Engineer: The target is a chorismate--pyruvate lyase family protein from Methylobacillus. Its sequence: MKISAFLAPTRDRWLRRPLGSAAFKPWLLSPGSLTKRLQQHSQQFRVHAISQKRQPSRLSETSLLRLPARRAALLRDVLLHCDDQPVVFAHSVLPVNALAGGWRQLPNLGNRSLGSTLFADPRTCRTRLQFKKLYSGHFLYKLVGASQAAAQGPLWARRSVFRLQGRAILVTEVFLPAVLALQEQTP

The starting design is a 68-residue minibinder: MKEYSEKDIKIFKDFLRKVEELKQEYLEYAEEDDDDDDDDELEDLRDEYKIEVQYEYNEFYDYFFNNQ

A model of the two together, with the target as the first chain:
């Protein structure tokens, strides 16, 4: 056992490719606004804001944002619903310094989707998506359970960092099984 | 001699199909010419492939040998 592994444990690995994602793959790889795509695949789209609290961030999340370990951030959790079914659990890490700058409007979203804001400003940059298959021991899987969305079996998540005016936020989306039943709505 | 049901045969064929699909997907990703890839990314991909194959093997094994 290396001394560096003892002092700085790393346990949360994400991949740049969603190996073994099967039917979730088109959703995981979808470019652009997930909100727009969900609206295109449903007659009713609704956001249920579950929680928005200042809390210490996890090491796996702070390292992506280049923040000190356990730096406090505004953590926003929502369930995205299509036709009265929860289809995505979204977990966002909003550092305090980002909320004082380019992302200052995000605390006031209420029950609006983050995606409507993220893609509105053309100066916004997004990192390459990362993907992870989640099992019941992962904190995101546990957060899905706490939101009372039913989950059995593994879930798939994607995440990316959005930057605006030098300030970064982390957005993670966990796809729920009901998303696989959605069909594109024809005008 | 044990006779296998249609369900048993389907479980076995599904296992073979899933493992072959995982192998093909892994090979496709490992062969991509992506400037962002490094040795750590490719090692993580290989490790995930091994985990996914092991998961499918365990499901197959449990069906035929541990739940009997």
């Amino acid at each position: 056992m290396k001394i560096s592994a003892f002092l700085a444990p790393t346990r949360d690995r994400w991949l740049r490719r969603p190996l073994g994602s099967a039917a979730f793959k088109p959703w995981l790889l979808s470019p652009g606004s997930l909100t727009k795509r969900l609206q295109q695949h449903s007659q009713q789209f609704r956001v249920h804001a579950i929680s928005q609290k200042r809390q210490p961030s996890r090491l796996s999340e702070t390292s992506l944002l280049r923040l000190p370990a356990r730096r406090a951030a505004l953590l926003r959790d929502v369930l995205l619903h299509c036709d009265d079914q929860p289809v995505v659990f979204a977990h966002s890490v909003l550092p305090v310094n980002a909320l004082a700058g380019g992302w200052r409007q995000l605390p006031n979203l209420g029950n609006r989707s983050l995606g409507s804001t993220l893609f509105a400003d053309p100066r916004t940059c997004r990192t390459r998506l990362q993907f992870k298959k989640l099992y019941s021991g992962h904190f995101l899987y546990k957060l899905v359970g706490a939101s009372q969305a039913a989950a059995q079996g593994p879930l798939w998540a994607r995440r990316s960092v959005f930057r605006l005016q030098g300030r970064a936020i982390l957005v993670t989306e966990v796809f729920l099984p009901a998303v696989l039943a959605l069909q594109e709505q024809t005008p | 001699m044990k006779e296998y049901s249609e369900k048993d045969i389907k479980i076995f064929k599904d296992f073979l199909r899933k493992v072959e699909e995982l192998k093909q997907e892994y090979l496709e990703y490992a062969e991509e010419d992506d400037d962002d890839d490094d040795d750590d990314e490719l090692e993580d991909l290989r490790d995930e492939y091994k985990i996914e194959v092991q998961y499918e093997y365990n499901e197959f094994y449990d069906y035929f040998f541990n739940n009997q």

What is the site like?

Analyst: It centres on an arginine-rich loop with exposed leucines, beside a helix and a strand that both carry lysines. The binder faces it with two helices. All structures and binding outcomes here are computed rather than measured.

Engineer: The first variant is Leu22Ile+Leu45Phe. Binder Leu22 grazes target Leu19 and Gly20, while binder Leu45 rests against that same leucine. What happens?

Analyst: It ranks far worse than the start, with no reliable binding pose. Branching at 22 or extra bulk at 45 may spoil the fit.

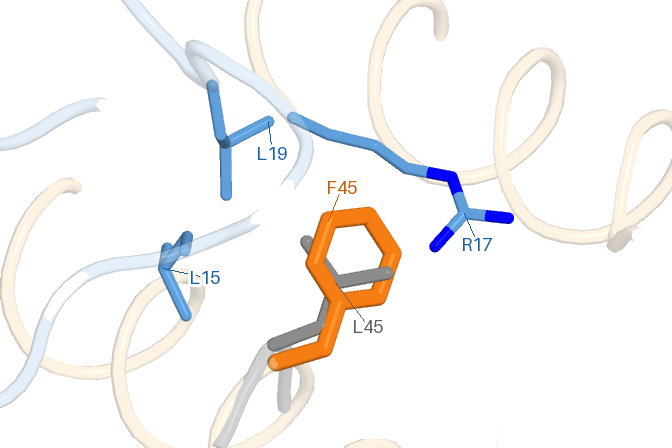
Leu45Phe near target Leu15, Arg17 and Leu19, with the old side chain gray, the new one orange and target residues blue. Each close-up shows one of several predicted models, with close polar atoms joined by dashes; the text counts only contacts that most of the models share.

Engineer: And Glu25Phe? The glutamate touches target Leu19, hydrogen-bonds to the Gly20 backbone and pairs with Lys25.

Analyst: Predicted affinity is far lower, and the binder's placement becomes uncertain. A phenyl ring can make neither polar link, which suggests they matter here.

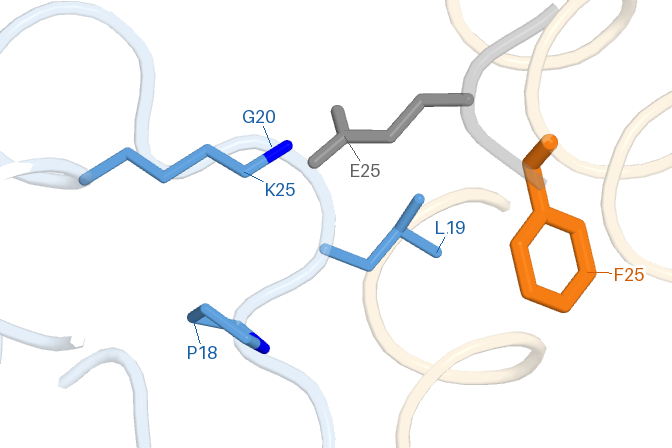
Glu25Phe beside target Pro18, Leu19, Gly20 and Lys25.

Engineer: Leu22Gln+Glu32Arg changes the leucine near target Leu19 and a glutamate paired with target Arg17. How does it fare?

Analyst: The predicted effect is strongly negative, with no dependable pose. Arginine facing arginine probably repels, though the glutamine could also contribute.

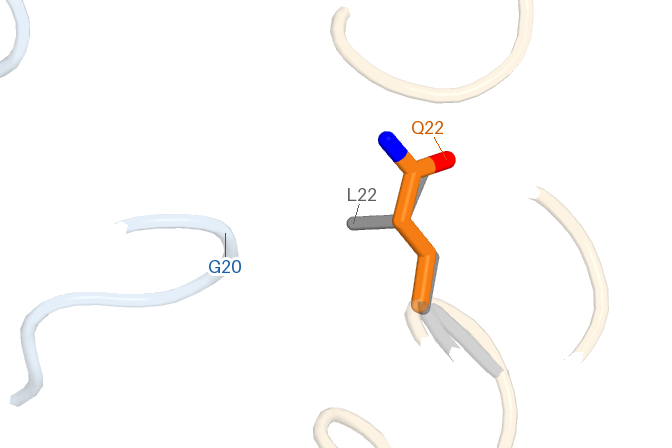
Leu22Gln near target Gly20.

Engineer: What about Glu25Asp+Ile51Tyr+Glu59Ser? Binder Glu25 holds target Leu19, Gly20 and Lys25; the other two lack steady contacts.

Analyst: This ranks better and becomes the current lead. Binder Asp25 keeps both polar links, and Tyr51 lies against target Leu7 and Pro9. Binder Glu28 now pairs with target Lys25, while target Arg13 trades binder Asp44 and Asp47 for Glu48. The added aromatic packing may help, but no mutation is isolated.

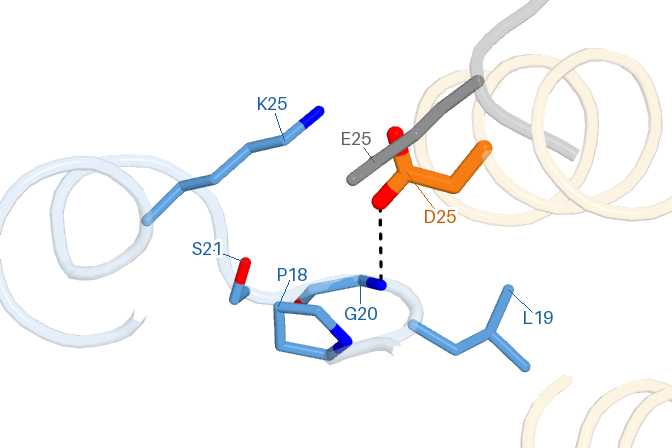
Glu25Asp among target Pro18, Leu19, Gly20, Ser21 and Lys25.

Engineer: Next is Leu22Val+Asp44Arg. The leucine contacts target Leu19; the aspartate pairs with target Arg11 and leans on Arg13.

Analyst: Predicted affinity is higher, so both mutations join the current lead. Binder Val22 still meets target Leu19, and binder Arg44 lies along target Arg16 despite their like charges. The binder shifts, its Asp47 pairing with target Arg13 and its Glu48 bonding to the target's Arg16 backbone, while its Glu32 loses target Arg17. The new seating may outweigh the repulsion.

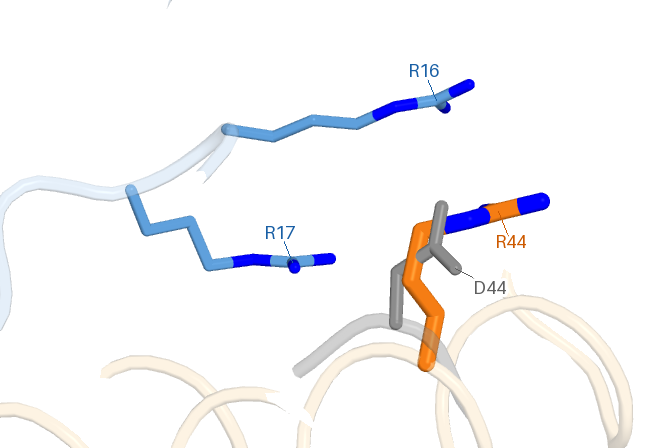
Asp44Arg beside target Arg16 and Arg17.

Engineer: How about Glu21Gly+Glu56Asp+Asn58Tyr? Binder Glu21 skims target Gly20 and Ala22, Glu56 bonds to target Lys133 and Tyr135, and Asn58 touches target Leu7.

Analyst: It ranks far worse, and no convincing complex emerges. Glycine may weaken the helix, aspartate may fall short of its partners, or tyrosine may crowd the interface.

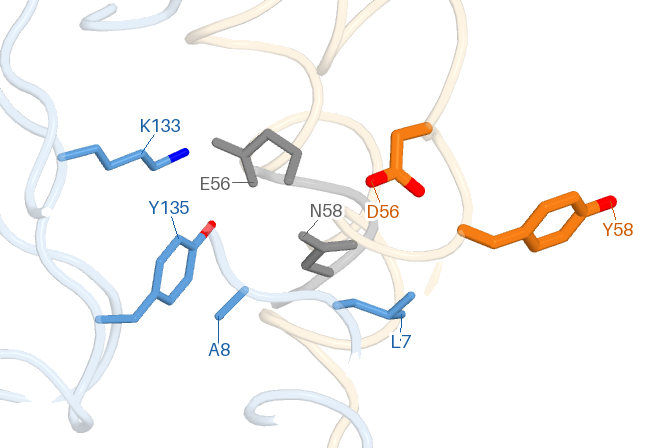
Asn58Tyr and Glu56Asp with target Leu7, Ala8, Lys133 and Tyr135.

Engineer: And Tyr26Leu+Glu41Ile+Glu52Ile? In order, the old residues brush target Leu19, pair with Arg17 and rest on Leu15.

Analyst: Predicted affinity is much lower, with the pose unresolved. Losing the salt bridge is one plausible cause; adding two beta-branched residues to a helix is another.

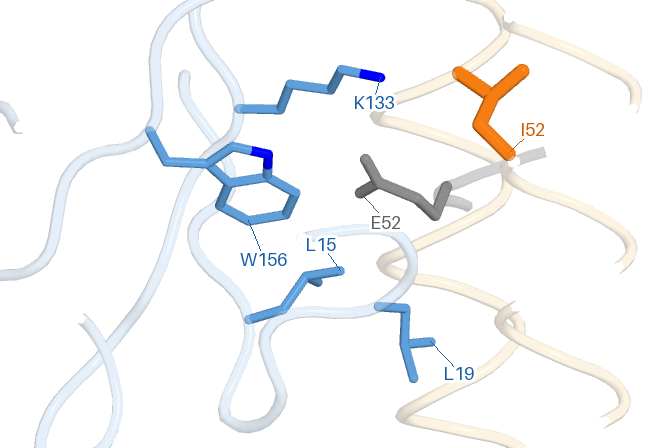
Glu52Ile near target Leu15, Leu19, Lys133 and Trp156.

Engineer: Val22Ala+Glu28Lys+Leu45Tyr alters residues contacting target Leu19, Lys25 and Arg17, respectively. What follows?

Analyst: A large negative predicted effect, without a trustworthy pose. Reversing the charge opposite target Lys25 may be costly, but the two size changes could matter too.

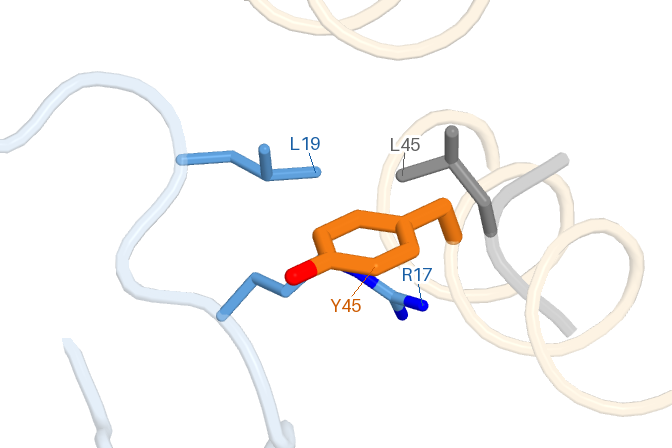
Leu45Tyr beside target Arg17 and Leu19.

Engineer: What does Tyr61Arg do? The tyrosine sits against target Ile3.

Analyst: The variant ranks far worse. The arginine finds no lasting partner, and the binder moves, breaking the salt bridges from its Glu28 and Glu41. The ring may steady the pose through hydrophobic contact.

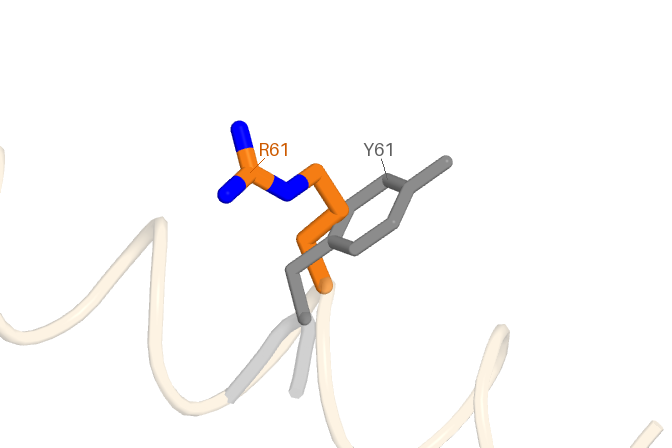
Tyr61Arg, with no target residue close enough to draw.

Engineer: And Asp47Ser, where the aspartate pairs with target Arg13?

Analyst: Predicted affinity is far lower. Serine makes no steady contact, and the binder again shifts and loses those two bridges. The acid probably helps anchor this seating.

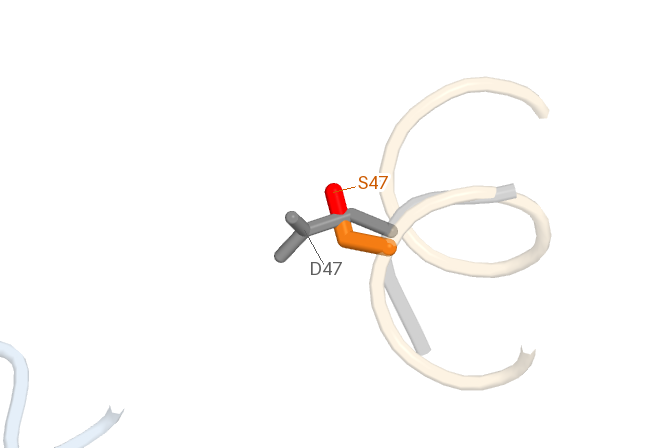
Asp47Ser, with no target residue near enough to show.

Engineer: Next comes Glu28Tyr+Glu52Asp. The first glutamate pairs with target Lys25; the second lies on target Leu15.

Analyst: The predicted effect is strongly negative. In a shifted pose, the tyrosine lacks a stable contact and the aspartate only grazes target Leu19, Lys133 and Tyr135. Lost charge pairing and shorter reach could both contribute.

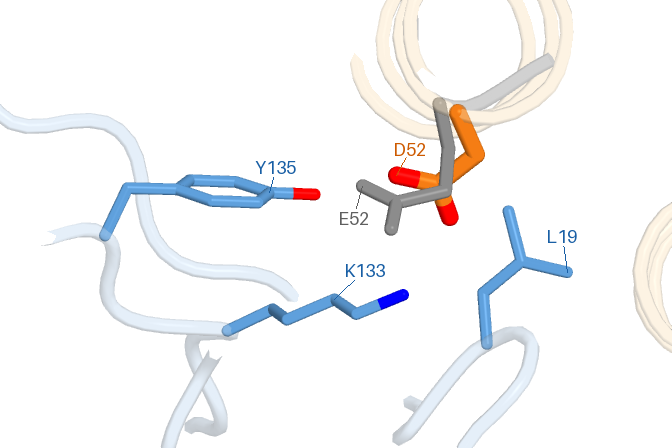
Glu52Asp near target Leu19, Lys133 and Tyr135.

Engineer: What of Asp25Glu+Glu56Asn+Asn66Asp? Binder Asp25 holds target Leu19, Gly20 and Lys25, binder Glu56 holds target Lys133 and Tyr135, and Asn66 has no steady partner.

Analyst: It ranks far worse, and the pose moves. On the binder, Glu25 keeps the same contacts and Asp66 stays free, but Asn56 loses both partners. That points to position 56 without proving it.

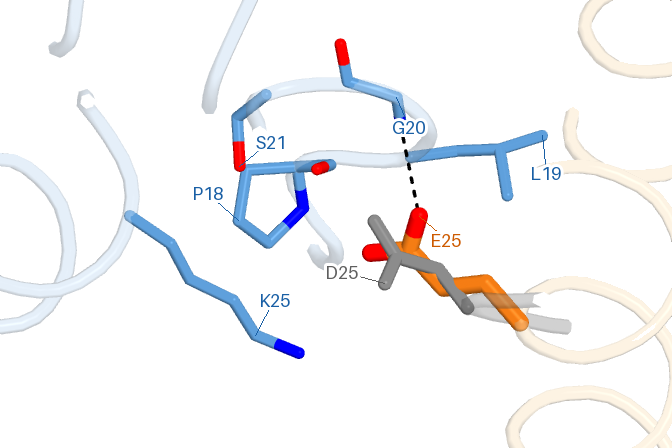
Asp25Glu among target Pro18, Leu19, Gly20, Ser21 and Lys25.

Engineer: How does Glu52Gln fare? The glutamate rests on target Leu15.

Analyst: The predicted effect is positive, making this the current lead. Glutamine touches the same leucine, so the contacts don't explain the gain. Perhaps a neutral side chain of similar length is easier to bury there.

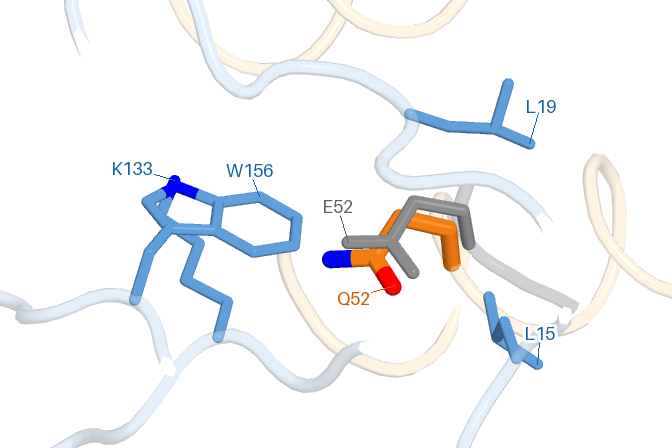
Glu52Gln near target Leu15, Leu19, Lys133 and Trp156.

Engineer: And Gln52Phe, at that same contact with target Leu15?

Analyst: Predicted affinity is much lower, and the binder cannot be placed reliably. The rigid ring is probably too bulky for the space.

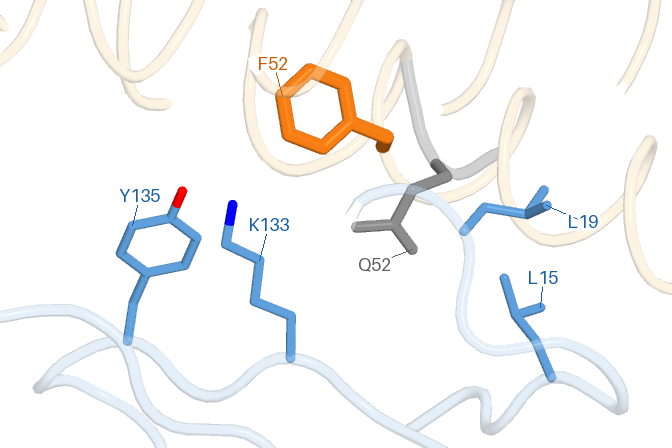
Gln52Phe near target Leu15, Leu19, Lys133 and Tyr135.

Engineer: What about Tyr55Met+Phe65Lys? The tyrosine lies against target Lys133 and Tyr135 and bonds to that lysine's backbone; the phenylalanine has no steady contact.

Analyst: The predicted effect is about neutral, so the current lead stays. Methionine keeps only the contact with target Tyr135. Binder Gln52 swaps target Leu15 for Tyr135, and binder Asp33 gains a salt bridge as Asp47 loses one. These changes may offset each other.

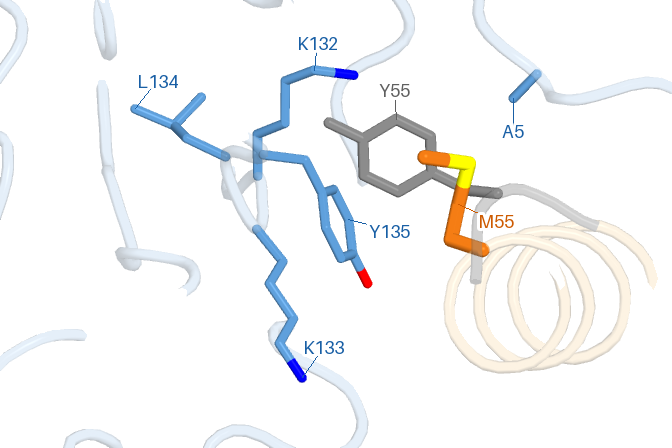
Tyr55Met with target Ala5, Lys132, Lys133, Leu134 and Tyr135.

Engineer: Which design is best overall?

Analyst: The one carrying Leu22Val+Glu25Asp+Asp44Arg+Ile51Tyr+Glu52Gln+Glu59Ser, which ranks far better than the start and has a confidently predicted interface. Its sequence: MKEYSEKDIKIFKDFLRKVEEVKQDYLEYAEEDDDDDDDDELERLRDEYKYQVQYEYNSFYDYFFNNQ

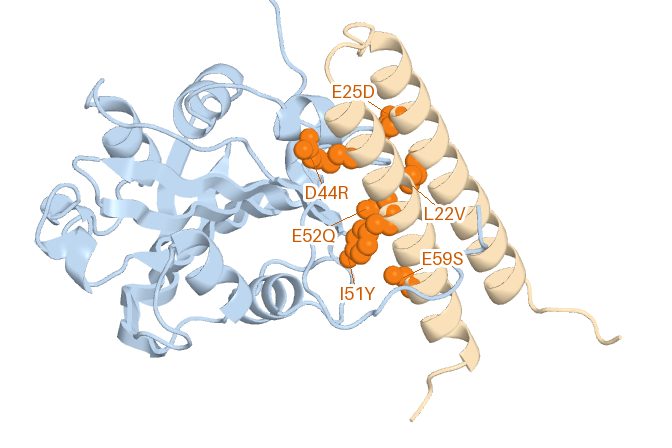
The final complex, with the target pale blue, the binder pale orange and side chains that differ from the start as orange spheres.

Engineer: So what does this target want from a binder?

Analyst: The predictions favor acids facing its basic residues: binder Asp25 and Glu28 at target Lys25, Glu41 and Glu48 at target Arg17, Asp47 at target Arg13, and Glu56 at target Lys133. Binder Asp25 and Glu48 also bond to the target loop's backbone. Charge matching has exceptions, since binder Arg44 is tolerated beside target Arg16.

Modest side chains suit the leucines, with binder Val22 on target Leu19 and neutral Gln52 on target Leu15. Binder tyrosines 29, 51 and 55 supply packing around them, though 55 appears replaceable. The single mutations argue against phenylalanine at binder positions 25 or 52, removing the acid at 47, and replacing Tyr61 with arginine. Less directly, the combined variants disfavor positive charges at 28 or 32, aromatic rings at 45, and shorter side chains at 52 or 56.